# Editing a nanobody against a colicin D immunity protein

Target, a bacterial protein containing a colicin D immunity domain: MTKREQLYYLLEAFKRGEYDIPTFCEAYQDVFYPDIPYDELTHSELAVFDALGEVVARFSPHEDDFKACPGFYRTAKEIEAAIQKASSDLSKQS

Starting binder, a nanobody: QVQLVESGGGLVQSGDSLRLSCTASGRNFKIVAMGWYRQAPGKRRELVADITYYGSTFYADSVKGRFTISRDNTKDTVYLQMNSLKPEDTAVYYCNALTSSSFRRYWGKGTQVTVSS

Co-folded model of the target and the binder:
């Protein structure tokens, strides 16, 4: 599978309930980094996947991180919202 | 497992600069965030600075404008440039890293920074 196919697969698999948030974040980062698939994505697709990557990279399950770094880390609920936004943004690009 | 090795600590005078570095090594890891905490004698460990893989940064108010965190993702290394050091900055500085595979946070052994007046 290409990286583009893997990224879309992850979004659909999350929608189907096949991934919890920590597992999605791990899998997403394994696909998207370090070799960002510039050649496989349109500019608008890249913008969406890059924005999602920024949010996913800030996920932490550790409450102490939120106390130590106010506004820096993202909760599971915030990641879920970002995944839904990414899926919505991608569906608008046809 | 991830191992973190700090370097760059030492004894300096007020107003001096110092640069800390910390390198992560190990097997089957990807680091999503790295950072620096510090602990002065009799005090709780406090955040100094944090940085994500993408370069987004967070600084404690006490160090904003004086300290700069950066990272080299190709070397899994984080740096802390500490300018205009004050005696209040005296502490053991601990490197930390958050991994993506288990979202565990790893800590270095620490490096002493001492700022004399």

The target site combines helical residues, including P22, C25, Q29, A57 and D65, with loop residues such as Y33, F59, F72 and Y73. The binder meets it with its three variable loops (CDR1, CDR2 and CDR3) and part of its framework. Numbering runs sequentially along each chain, not by an antibody scheme.

All structures and outcomes here are computed predictions, plausible but untested by experiment. Each variant is compared with the parent sequence, meaning the best design so far.

## S101→V

Binder S101, in CDR3, only grazes target E26. Would you expect S101→V to help the binder engage the target?

Result: No, predicted engagement seems unaffected, and the parent sequence stays. Valine also just grazes E26, which suggests a peripheral position.

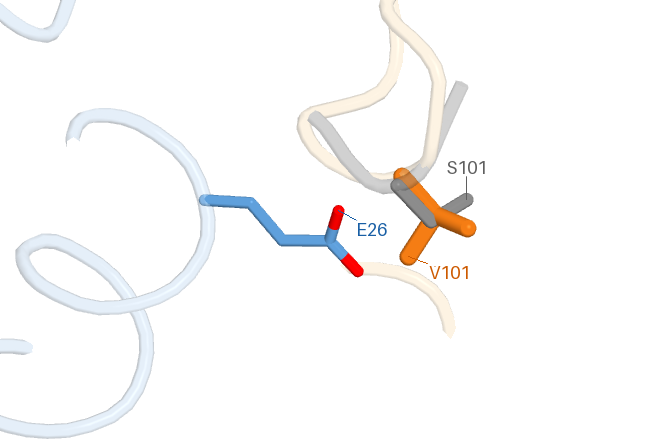
S101→V beside target E26, with the old side chain gray, the new one orange and the target blue. These views use one predicted model apiece and draw its polar contacts as dashes; a bond that most other predictions lack is treated as absent in the text.

## S100→P

Binder S100, in CDR3, lightly brushes target E26 and Q29. What does S100→P do to affinity?

Result: It lowers predicted affinity. No reliable pose emerges, so contacts cannot explain the loss, though proline may restrict the loop's shape.

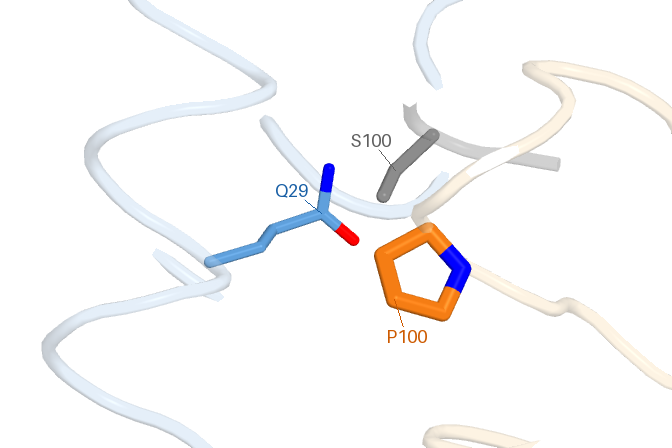
S100→P, shown with target Q29.

## Y53→H + T57→I

In CDR2, binder Y53 rests against target Y33, while binder T57 skims target F72. Is the binder worse after Y53→H + T57→I?

Result: No, it is predicted to bind far better, and this variant becomes the parent sequence. H53 keeps the contact with target Y33, reaches A57 and hydrogen-bonds to Q29. I57 still only skims F72. Binder Y54 and S56 lose their hydrogen bonds to the target. The new bond to Q29 may outweigh those losses, but this variant cannot separate the two edits.

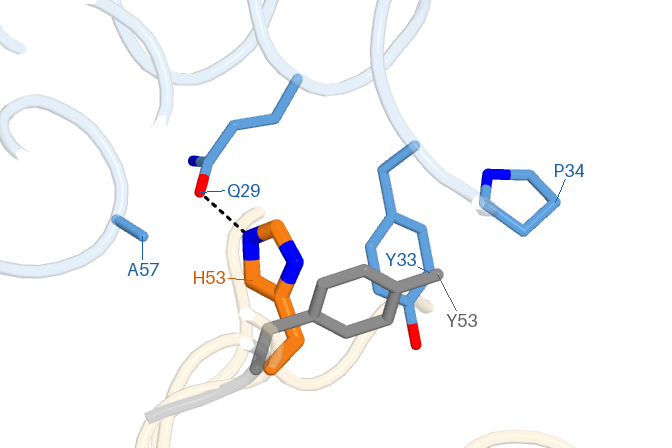
Y53→H among target Q29, Y33, P34 and A57.

## Y54→V + F103→Y

Binder Y54, in CDR2, now lies against target F32, G53 and E54. Binder F103, in CDR3, nestles among target P22, C25, F59 and P61, its backbone hydrogen-bonded to H62. How should Y54→V + F103→Y change engagement?

Result: Much stronger engagement is predicted, and both edits carry forward. V54 settles against target Y33 and A57. Y103 keeps phenylalanine's contacts and adds a hydrogen bond to target Q29, while binder S100 closes in on target E26. The compact valine, the added hydroxyl or both could be responsible.

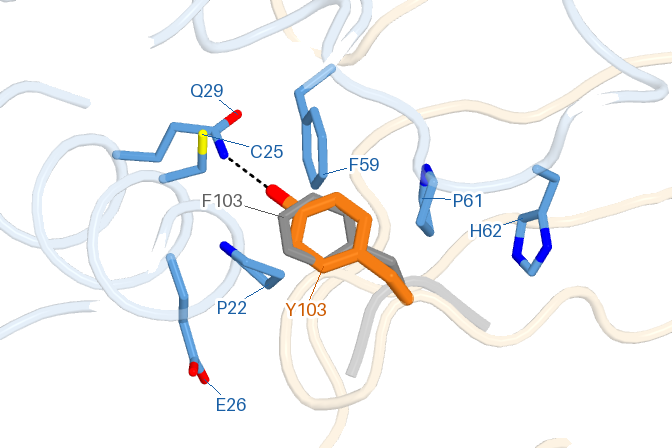
F103→Y with target P22, C25, Q29, F59, P61 and H62.

## S56→F

Binder S56, in CDR2, sits against target F72. Is the S56→F variant a stronger binder than the parent sequence?

Result: No, it is predicted to be weaker. The ring touches target E54, A57, R58 and F72, but binder H53 loses its hold on target Q29 and Y33, and binder V54 leaves target A57. The added bulk probably displaces its neighbors.

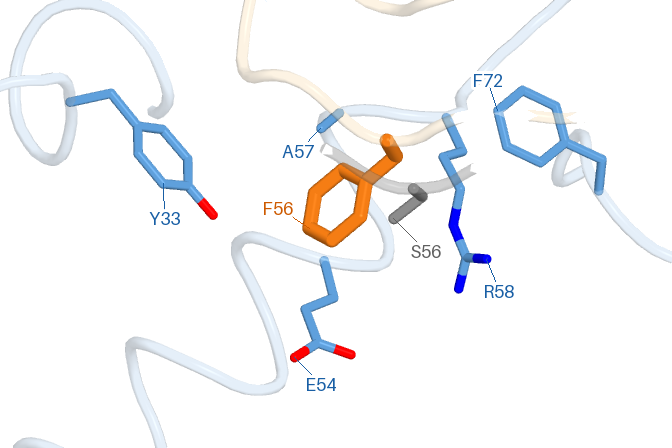
S56→F with target Y33, E54, A57, R58 and F72.

## S56→Y

Would you expect S56→Y, at the same binder position beside target F72, to help engagement?

Result: No, it is expected to hinder engagement. Y56 meets target E54, R58 and F72, but binder H53 and V54 suffer the same losses as with phenylalanine. A hydroxyl apparently does not offset the ring's size.

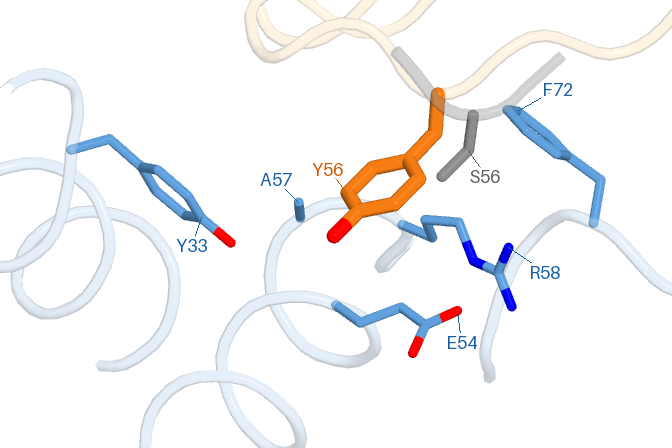
S56→Y with target Y33, E54, A57, R58 and F72.

## H53→Y

Binder H53 hydrogen-bonds to target Q29 and leans on Y33. What does H53→Y do to affinity?

Result: It sharply lowers predicted affinity. Tyrosine still touches Y33 but makes no bond to Q29. Because binder I57 remains, this reversal isolates the value of histidine, whose smaller ring probably places a nitrogen within reach of the glutamine amide.

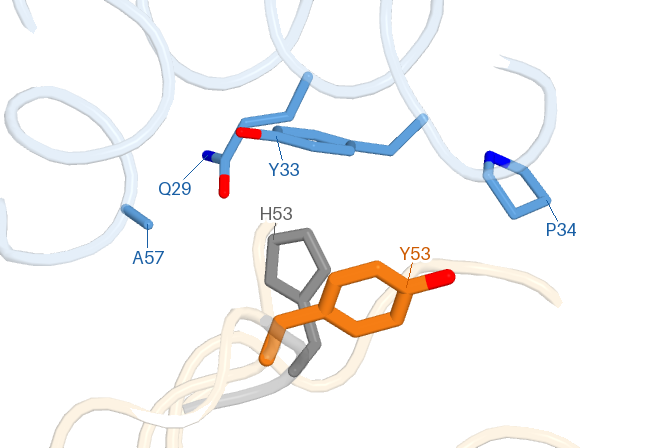
H53→Y among target Q29, Y33, P34 and A57.

## S56→F + S101→V

Binder S56 contacts target F72, and binder S101 grazes target E26. Is the binder worse after S56→F + S101→V?

Result: Yes, it is predicted to bind worse. F56 spreads over target E54, A57, R58 and F72, while V101 finds no lasting contact. Binder V54 again leaves target A57, and binder Y103 loses its bond to target Q29. The outcome resembles S56→F alone, so crowding is a likely cause.

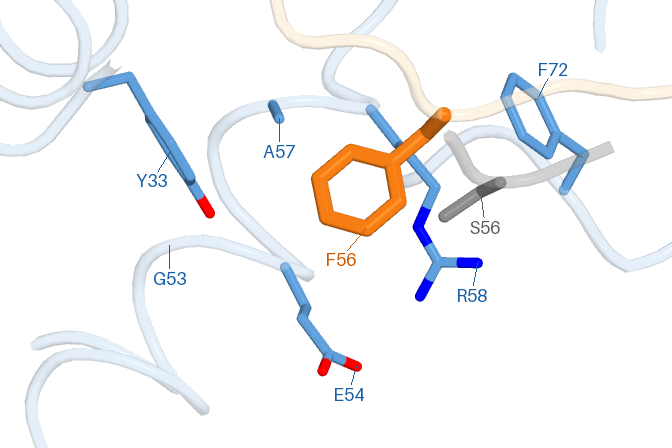
S56→F with target Y33, G53, E54, A57, R58 and F72.

## D50→G

Binder D50, in CDR2, hydrogen-bonds to target Y73. What consequence do you predict for D50→G?

Result: Modelled engagement is much weaker. Glycine loses the bond and merely brushes target F72, and the binder gives up nearby packing against target A68, P70 and F72. The carboxylate probably anchors this region by accepting a hydrogen bond from the tyrosine hydroxyl.

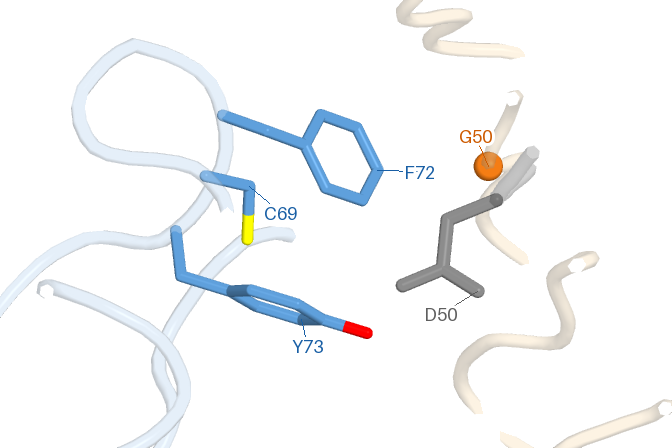
D50→G with target C69, F72 and Y73.

## Y103→H

Binder Y103 lies among target P22, C25, F59 and P61, bonding to Q29 and, through its backbone, to H62. Is the Y103→H variant a stronger binder than the parent sequence?

Result: No, it is predicted to be far weaker. Histidine loses the C25 contact and the Q29 bond while keeping the rest. Its smaller, more polar ring probably fills this largely nonpolar patch poorly.

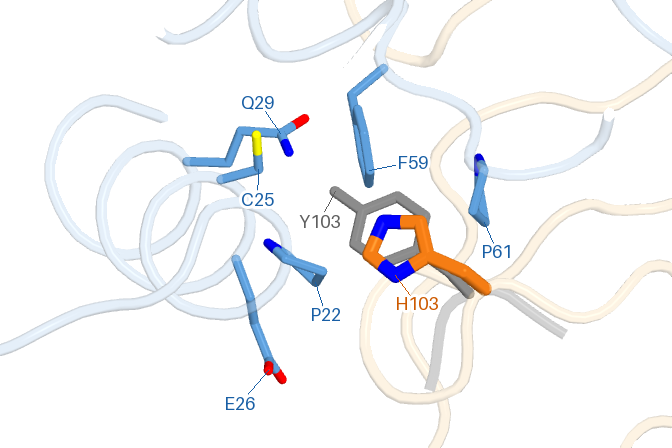
Y103→H with target P22, C25, E26, Q29, F59 and P61.

## A33→V + S56→F

Binder A33, in CDR1, touches target Y73, and binder S56 touches target F72. Would you expect A33→V + S56→F to help engagement?

Result: No, the pair is expected to hinder it. V33 stays against Y73, and F56 meets target E54, R58 and F72. Binder V54 loses target A57, as in the other variants with a ring at 56. The effect of A33→V cannot be read separately here.

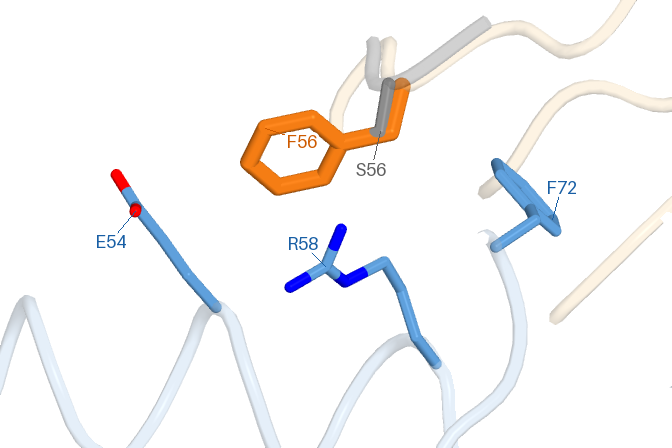
S56→F with target E54, R58 and F72.

## H53→Y + S56→F

Binder H53 engages target Q29 and Y33, while binder S56 adjoins target F72. What does H53→Y + S56→F do to affinity?

Result: It greatly lowers predicted affinity. Y53 only skims target Y33 and P34, and F56 covers E54, A57, R58 and F72. Neither binder 53 nor 103 now bonds to target Q29, which may explain the size of the drop.

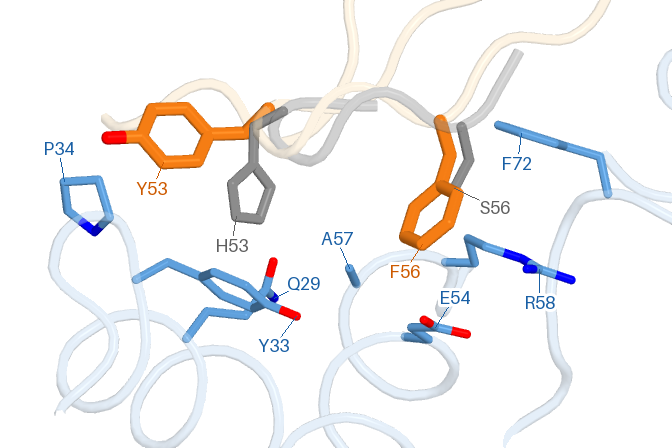
H53→Y + S56→F with target Q29, Y33, P34, E54, A57, R58 and F72.

## L98→V + S101→V

In CDR3, binder L98 lightly touches target F59, S60, H62 and Y73, and binder S101 grazes target E26. Is the binder worse after L98→V + S101→V?

Result: Yes, it is predicted to bind far worse. Neither valine holds a consistent target contact, but losing such light touches hardly explains the drop. S101→V was neutral in the starting binder, so suspicion falls on L98→V, though it is not tested alone. Leucine may fill space or support the loop.

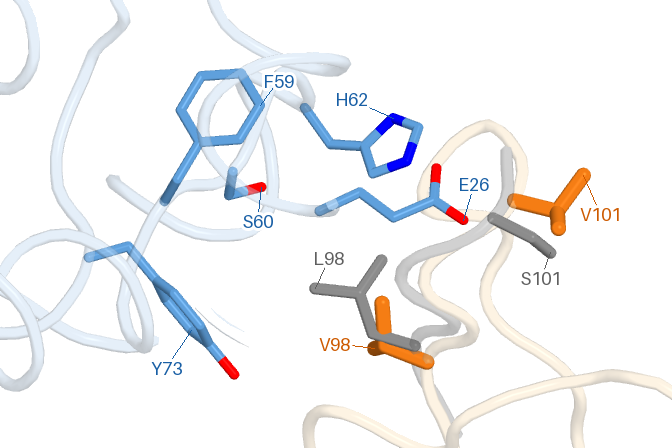
L98→V + S101→V with target E26, F59, S60, H62 and Y73.

## A33→V

Binder A33 rests its methyl group against target Y73. What consequence do you predict for A33→V alone?

Result: Stronger engagement is predicted, and the edit joins the parent sequence. V33 has the same partner, so no new contact explains the gain. Its extra methyl groups may fit the ring more snugly, a benefit that S56→F presumably masked earlier.

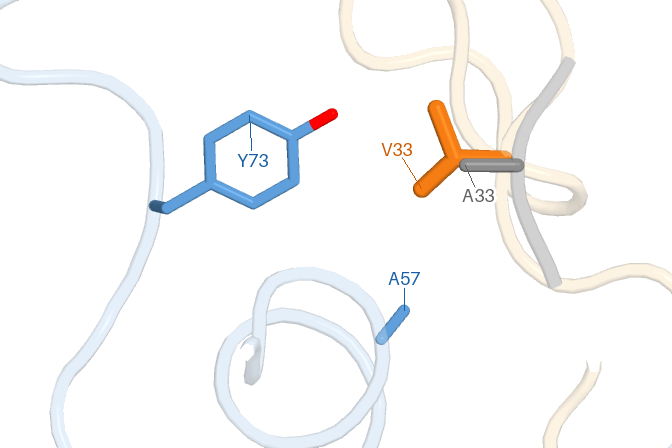
A33→V with target A57 and Y73.

## F58→L + S101→H

Binder F58, in CDR2, lies across target C69, P70 and F72, while binder S101 brushes target E26. Is the F58→L + S101→H variant a stronger binder than the parent sequence?

Result: No, it is predicted to be far weaker. L58 touches target R58 and F72 but loses C69 and P70, and H101 still only brushes E26. Binder Y103 also loses its bond to target Q29. Leucine may cover the target loop less well than a flat ring, although neither edit is isolated.

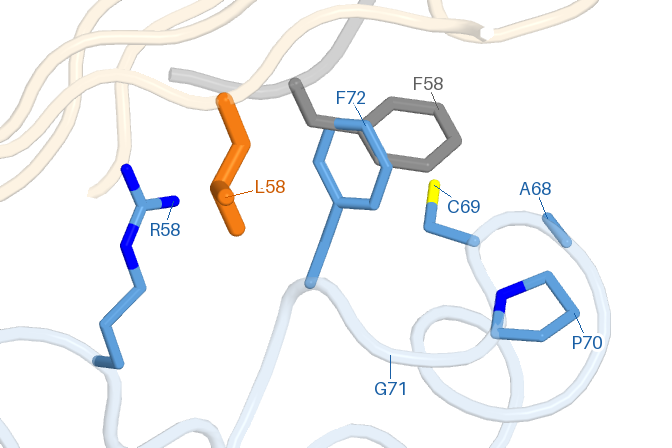
F58→L with target R58, A68, C69, P70, G71 and F72.

## K30→L + F58→Y

Binder K30, in CDR1, now makes only glancing contact with target Q29, D30, Y33 and P34. Binder F58 covers target C69, P70 and F72. Would you expect K30→L + F58→Y to help engagement?

Result: No, the pair is expected to hinder it severely. Neither new residue keeps a stable target contact, suggesting a shifted pose. Removing a positive charge near target D30, adding a hydroxyl at a nonpolar contact, or both could be the cause.

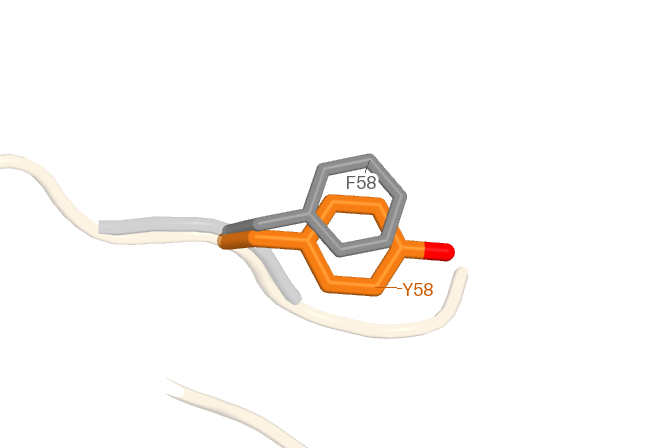
F58→Y, with the parent binder overlaid on the new pose and no target residue near enough to draw.

## The final design and what the target wants

The best design carries A33→V + Y53→H + Y54→V + T57→I + F103→Y and is predicted to bind far better than the starting binder.

Final sequence: QVQLVESGGGLVQSGDSLRLSCTASGRNFKIVVMGWYRQAPGKRRELVADITHVGSIFYADSVKGRFTISRDNTKDTVYLQMNSLKPEDTAVYYCNALTSSSYRRYWGKGTQVTVSS

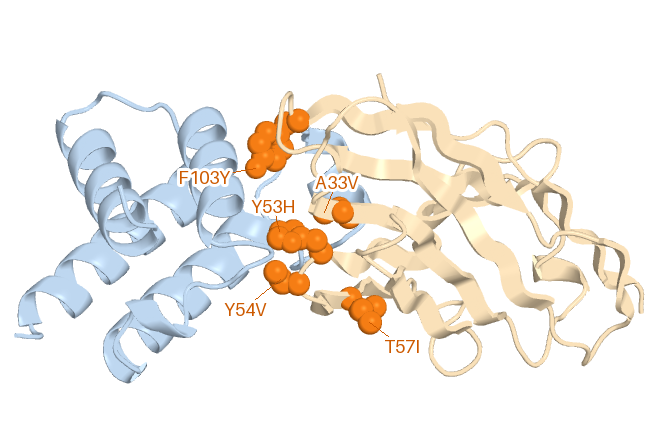
The final complex, with the target pale blue, the binder pale orange and the side chains that differ from the start as orange spheres.

The predictions favor hydrogen bonds to target Q29 from a compact histidine at binder 53 and a tyrosine at binder 103, whose large ring also covers target P22, C25, F59 and P61. Around target Y73, they favor aspartate at binder 50 for hydrogen bonding and valine at binder 33 for packing. Binder R105 also bonds to Y73 and forms a salt bridge with target D65, though no variant tests it.

With less certainty, because the evidence comes from paired edits, the predictions favor binder V54 against target Y33 and A57, binder F58 across target C69, P70 and F72, and keeping binder L98 and K30. They disfavor proline at binder 100, glycine at 50, tyrosine at 53, histidine at 103 and aromatic rings at 56. Position 56 appears best kept small, since the contacts a ring gains there come at its neighbors' expense.